Q: A phenylalanine beside a cluster of aspartates marks this site on the target, a nucleotidyltransferase domain-containing protein from a Deltaproteobacteria bacterium.

The target reads: MRKVNHKISMDSRIKKILRSLRKYNPEKVILFGSHAKRSYDKYSDIDLIIIKKTRKRFLNRIKEVLEIIKPDYPIDILVYTPEEFQRMISKRNPFIEFVIKEGKLIYEKSRIRIKTLV

The starting minibinder reads: MKSKLKKAVKNMFEYIKEIKKYIKEAPSDPEGRREAKYKLKKAMFEYGALLQAVLDYDDEEEKKRLEKLAEKAEKVIMEAKEKVKEIMKEE

The predicted pose of the binder on its target:
């Protein structure tokens, strides 16, 4: 396999995360904040917001995702259901407004047939 | 009570305290502005964790206490957000 660009180690981590989450089958994965474009040692934390249909409680969701990703680097994870996420949007919550403005949608479970036809 | 949630709230307020320090001491310093923006992101994440905890907590008395903390946190995070926005505009 060919070497990839050395300055994209953050991008490599994100690609690996998305591969590991494939079987988890989330609705959306959002990269939160400034880490979307650059990697620095001090700012090497990855902050993820995952939208996933689940009946698990908050901490169990995070534990499950950490077991899937198995990171050897700092990572922060929040997992919301679609309903929880939508409720925060409708309330104009400042966290959600910040996520929409600053976050980067890095994965969305496609309604593949709809997108393919368009 | 979940000590992880208390840690999240504490961390959020510490990040906001650091934001205020950078704004007060060196508002024109590019590195200080970058730090303030980074700390705002971290504070927002902890605030998001608090919101999730409120939704997920099953002890009604503790849930009410967390709701009051979330309301207080919202006011503080909104103030910090506006201050960072102003500094980023002024260059």
């Amino acid at each position: 396999m060919r070497k990839v660009n050395h300055k994209i180690s953050m991008d490599s981590r994100i690609k690996k995360i998305l591969r590991s989450l494939r079987k988890y089958n989330p609705e959306k994965v959002i990269l939160f904040g400034s880490h979307a474009k650059r990697s620095y040692d001090k700012y090497s934390d990855i902050d993820l917001i995952i939208i996933k249909k689940t009946r698990k409680r908050f901490l169990n969701r995070i534990k499950e995702v950490l077991e899937i990703i198995k990171p050897d680097y700092p990572i922060d994870i929040l997992v919301y259901t679609p309903e929880e996420f939508q409720r925060m949007i409708s309330k104009r919550n400042p966290f959600i407004e910040f996520v929409i403005k600053e976050g980067k949608l890095i994965y969305e479970k496609s309604r593949i047939r709809i997108k393919t036809l368009v | 009570m979940k000590s992880k949630l208390k840690k999240a709230v504490k961390n959020m307020f510490e990040y906001i305290k650091e934001i205020k320090k950078y704004i007060k001491e060196a508002p024109s310093d590019p590195e200080g502005r970058r730090e303030a923006k980074y700390k705002l992101k971290k504070a927002m994440f902890e605030y998001g964790a608090l919101l999730q905890a409120v939704l997920d907590y099953d002890d009604e008395e503790e849930k009410k206490r967390l709701e009051k903390l979330a309301e207080k946190a919202e006011k503080v995070i909104m103030e910090a957000k506006e201050k960072v926005k102003e500094i980023m505009k002024e260059e």

How do they meet?

A: Mainly through the binder's second helix, which runs past that phenylalanine, target Phe32. All structures and binding effects here are computed predictions, not experimental measurements.

Q: In that helix, Lys41 touches target Phe32 and Gly33 and hydrogen-bonds to His35, while Tyr47 rests on target Pro94 and Phe95. What happens to binding with Lys41→Arg and Tyr47→Gly?

A: It probably deteriorates sharply, and no reliable pose emerges. Glycine removes a ring and tends to loosen helices, which may be why.

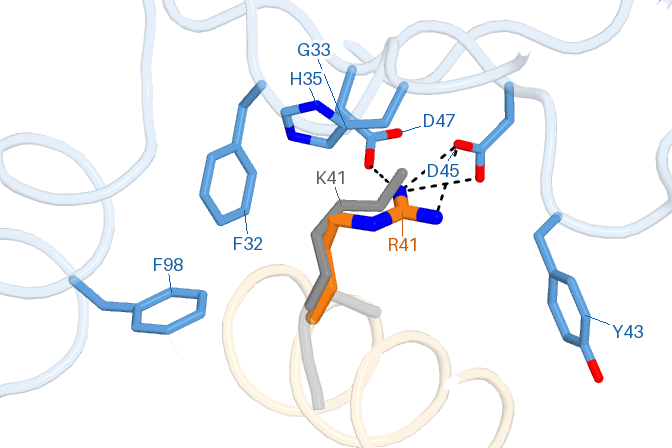
Lys41→Arg near target Phe32, His35 and Asp47, with the old side chain gray, the new one orange and target residues blue. In every panel, a dashed line is a polar contact in that particular model; only those that persist from model to model count as bonds in the text.

Q: Binder Lys42 forms salt bridges with target Asp45, Asp47 and Asp76. How does Lys42→Met, together with Lys41→Gln, change affinity?

A: It probably lowers it greatly. The binder cannot be placed confidently, plausibly because both positive charges beside those aspartates are gone.

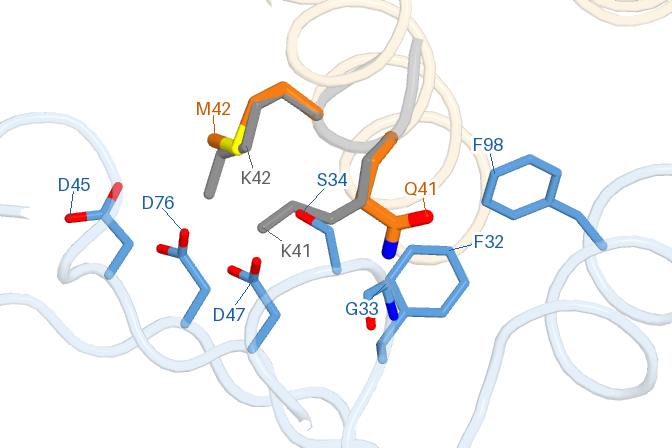
Lys41→Gln and Lys42→Met, overlaid on the earlier pose, near target Asp45, Asp47 and Asp76.

Q: Binder Asp56 pairs with target Arg57 and hydrogen-bonds to the Phe58 backbone. Is Asp56→Glu with Lys41→Arg expected to increase affinity?

A: Yes, an increase is expected, and this becomes the incumbent, the design that later steps build on. Arg41 forms a salt bridge with target Asp47, and the longer Glu56 reaches target Arg61, despite nearing the like-charged Glu84. Either bridge could help. Arginine's acceptance here points to Tyr47→Gly as the first step's problem.

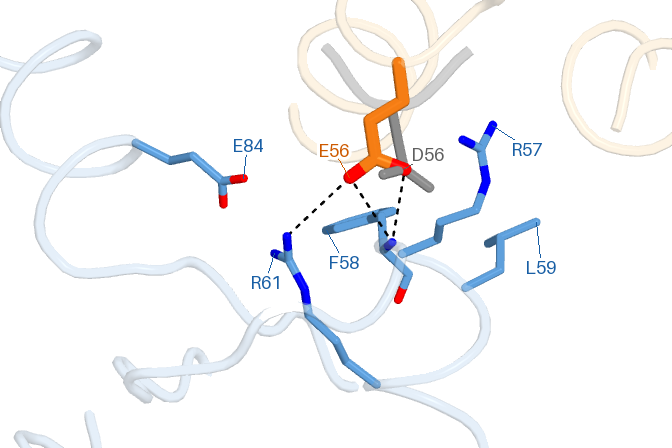
Asp56→Glu near target Arg57, Phe58, Arg61 and Glu84.

Q: Binder Phe45 lies against target residues including Phe32, Asp47, Asp76 and Leu78; binder Ala53 has no lasting partner. With Phe45→Ile and Ala53→Leu, is binding stronger or weaker?

A: Stronger, the predictions say, and both mutations are kept. Ile45 retains those contacts but gives up target Leu48 and Ile49, while Leu53 reaches target Phe58 and Leu59. Covering that hydrophobic patch may supply the gain, though neither mutation is tested alone.

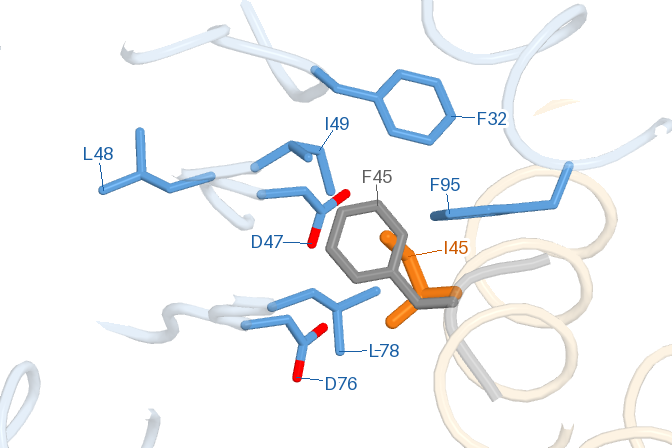
Phe45→Ile near target Phe32, Asp47, Asp76 and Leu78.

Q: Binder Arg41 and Ile45 both contact target Phe32 and Asp47. Do Arg41→Leu and Ile45→Lys hurt binding?

A: Yes, they are predicted to hurt it. Leu41 adds target Phe98 and Lys45 pairs with target Asp76, but both lose Asp47. The relocated charge apparently fails to replace the original bridge and packing.

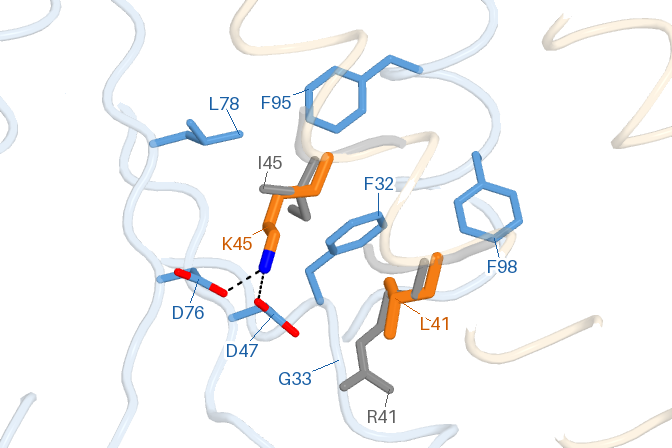
Arg41→Leu and Ile45→Lys near target Phe32, Asp47, Asp76 and Phe98.

Q: Binder Tyr47 covers target Pro94 and Phe95, and Glu74, in the binder's third helix, also touches Pro94. Which way does binding move with Tyr47→Leu and Glu74→Ala?

A: Steeply downward, as modelled. Ala74 still touches the proline, but Leu47 only grazes Phe95, suggesting that leucine cannot cover this patch as the ring does.

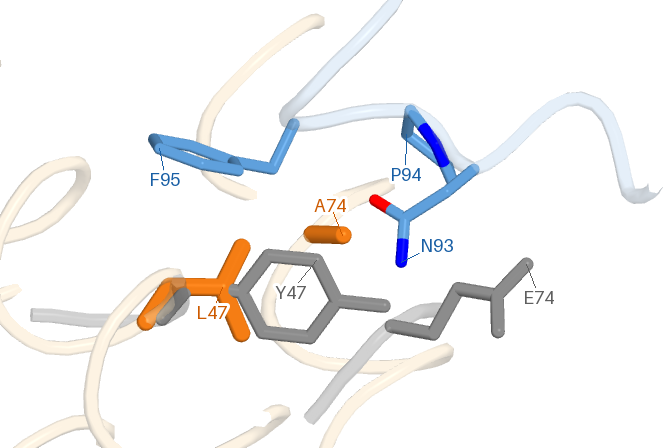
Tyr47→Leu and Glu74→Ala near target Asn93, Pro94 and Phe95.

Q: Binder Arg34 pairs with target Asp41 and leans on Tyr43; binder Leu40 meets target Phe98. What happens with Arg34→Trp and Leu40→Gln?

A: Binding probably deteriorates badly. Neither new residue holds a steady contact, and the binder shifts. Losing a charge pair and a hydrophobic contact together could explain that.

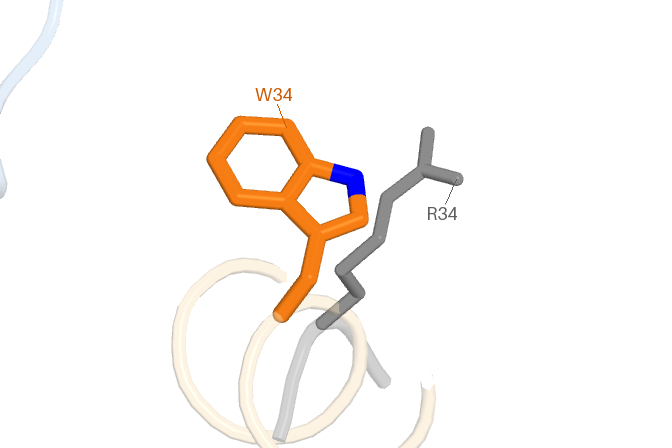
Arg34→Trp, with the old binder overlaid on the new pose and no target residue near enough to draw.

Q: Binder Gly48 makes a backbone hydrogen bond to target Tyr80; binder Gln52 touches target Phe58 and Tyr80 and hydrogen-bonds to Glu84. How do Gly48→Ser and Gln52→His change affinity?

A: They probably lower it substantially. Ser48 still bonds to Tyr80 and adds target Phe95; His52 gains target Met88 but loses Glu84. Crowding at position 48 or the missing hydrogen bond may be responsible.

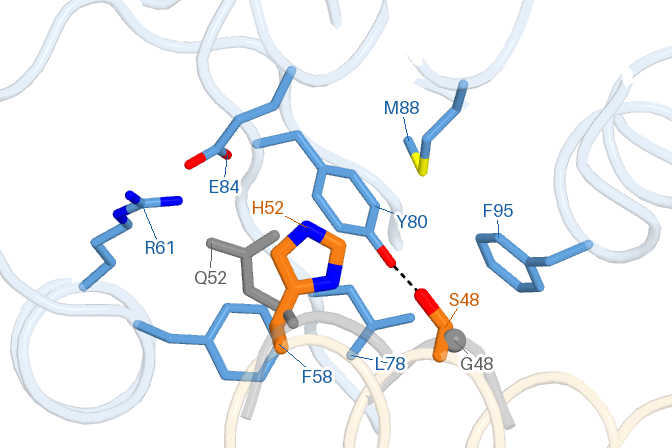
Gly48→Ser and Gln52→His near target Tyr80, Glu84, Met88 and Phe95.

Q: Asp58, in a binder loop, pairs with target Arg57, as binder Arg41 does with target Asp47. Are Arg41→Lys and Asp58→Phe expected to increase affinity?

A: No, a large decrease is expected. Lys41 keeps its bridge, whereas the binder's new Phe58 finds no stable partner. The lost loop bridge is a plausible cause, although lysine may contribute.

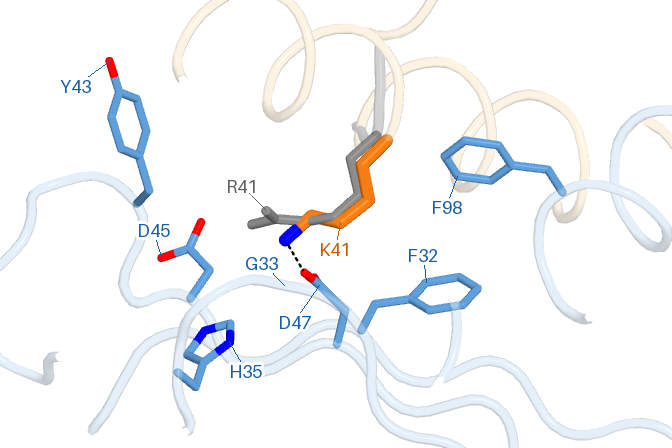
Arg41→Lys near target Phe32, Asp47 and Phe98.

Q: Binder Tyr38 sits against target Tyr43 and hydrogen-bonds to Asp45; binder Ile45 touches target Phe32, Asp47, Asp76 and Leu78. Stronger or weaker with Tyr38→Phe and Ile45→Val?

A: Neither; predicted binding is about equal, so the incumbent stays. Both smaller residues preserve their packing. The hydroxyl's bond disappears, perhaps offset by a new bridge from binder Arg41 to target Asp45.

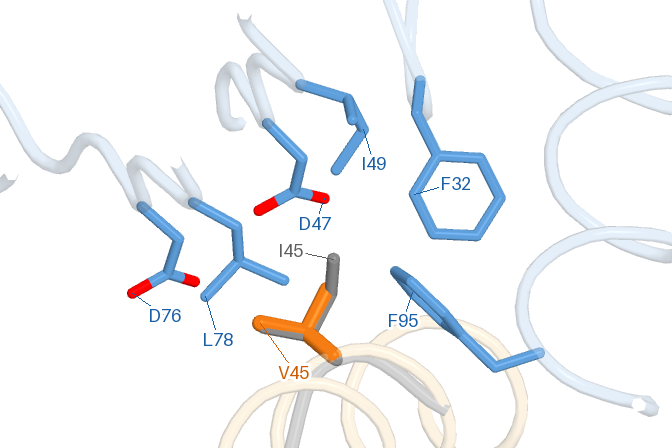
Ile45→Val near target Phe32, Asp47, Asp76 and Leu78.

Q: Binder Ala49 nestles against target Phe58, and binder Arg41 still pairs with target Asp47. Do Arg41→Ile and Ala49→His hurt binding?

A: Yes, the predicted loss is large. Ile41 adds target Phe98 but cannot form the bridge. His49 reaches target Leu78 and the Ile77 backbone, while binder Ile45 loses Leu78. Both lost charge and added bulk could matter.

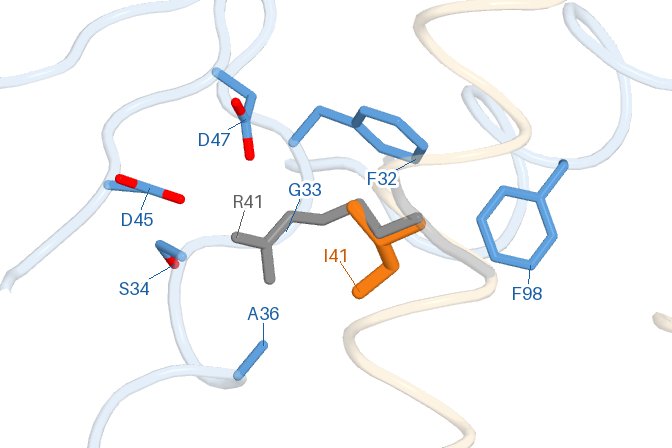
Arg41→Ile near target Phe32, Gly33, Asp47 and Phe98.

Q: Met1, at the binder's tip, brushes target Arg57, and second-helix Leu51 brushes target Asn93. In which direction do Met1→Val and Leu51→Gln move binding?

A: No real change is predicted, and neither is kept. Val1 skims target Leu59, and Gln51 hydrogen-bonds to Asn93, while binder Tyr47 loses target Pro94. The gain and loss may cancel.

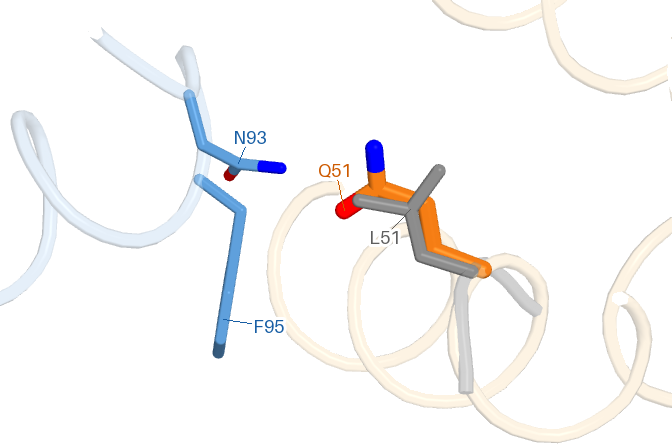
Leu51→Gln near target Asn93 and Phe95.

Q: Binder Leu51 still only brushes target Asn93, and third-helix Lys81 scarcely reaches target Phe98. What happens with Leu51→Tyr and Lys81→Gln?

A: Binding probably improves, giving a new incumbent. Tyr51 settles against target Met88, while Gln81 remains marginal. Aromatic rings pack well with methionine, making that the likelier explanation, though the mutations are not separated.

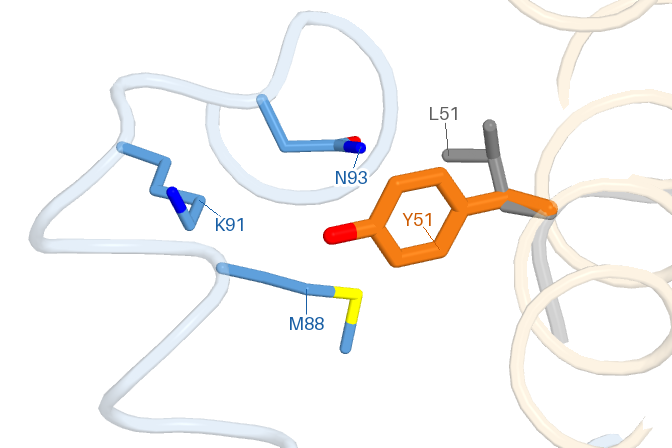
Leu51→Tyr near target Met88, Lys91 and Asn93.

Q: Binder Ala49 and Glu56 both touch target Phe58, and Glu56 also engages target Arg57 and Arg61. How do Ala49→Pro and Glu56→His change affinity?

A: They probably lower it severely, leaving no dependable pose. Proline may disrupt the binding helix, and histidine removes a negative charge beside the arginines.

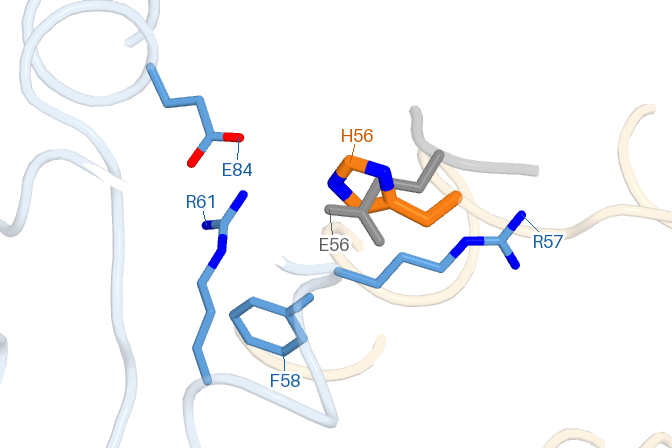
Glu56→His near target Arg57, Phe58, Arg61 and Glu84.

Q: Binder Arg41 and Glu56 bridge to target Asp47 and Arg61, respectively. Should Arg41→Tyr with Glu56→Lys increase affinity?

A: No, a steep decrease is expected, and the binder's placement is uncertain. Presumably both bridges vanish, with lysine also repelled by the target's arginines.

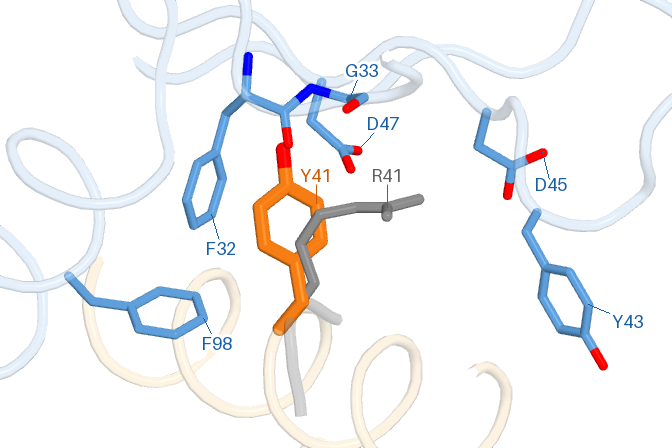
Arg41→Tyr, overlaid on the earlier pose, near target Phe32, Tyr43 and Asp47.

Q: Binder Met44 sits among target Phe32, Phe95 and Phe98, with binder Tyr47 on target Pro94 and Phe95. Stronger or weaker with Met44→Pro and Tyr47→Phe?

A: Much weaker, by prediction, with no trustworthy pose to inspect. A mid-helix proline replacing well-packed methionine seems more damaging than a missing hydroxyl, but that is inference.

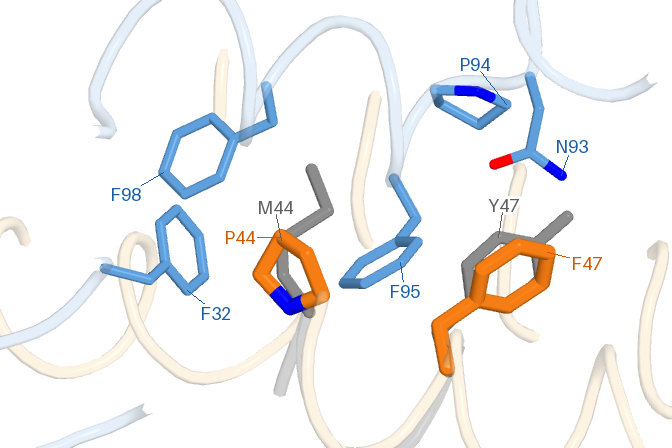
Met44→Pro and Tyr47→Phe, overlaid on the earlier pose, near target Phe32, Pro94, Phe95 and Phe98.

Q: Which design comes out best overall?

A: The one carrying Lys41→Arg, Phe45→Ile, Leu51→Tyr, Ala53→Leu, Asp56→Glu and Lys81→Gln. It is predicted to bind far better than the start, with a confidently modelled interface.

Its sequence reads: MKSKLKKAVKNMFEYIKEIKKYIKEAPSDPEGRREAKYKLRKAMIEYGALYQLVLEYDDEEEKKRLEKLAEKAEKVIMEAQEKVKEIMKEE

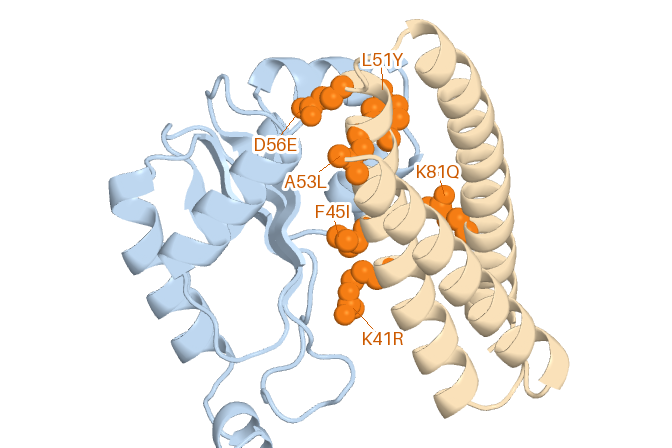
The whole final complex, with the target pale blue, the binder pale orange and side chains that differ from the start as orange spheres.

Q: So what does this target want from a binder?

A: The predictions favor an unbroken helix with matching charges on either side of a hydrophobic middle. Binder Arg41 and Lys42 face the target's aspartate cluster, and binder Arg34 pairs with target Asp41. At the other end, binder Glu56 and Asp58 meet target Arg61 and Arg57.

For packing, they favor nonpolar binder residues at 40, 44 and 45 against the target's phenylalanines, tyrosine at 47 over target Pro94 and Phe95, tyrosine at 51 beside target Met88, and leucine at 53 against target Phe58 and Leu59. Binder positions 48 and 49 seem best kept small, with Gln52 bonding to target Glu84. Phenylalanine at 38 with valine at 45 appears tolerated.

They disfavor proline in the binding helix, removing or reversing the paired charges, and giving up the ring at 47. Because the mutations come in pairs, each single-position preference remains an inference.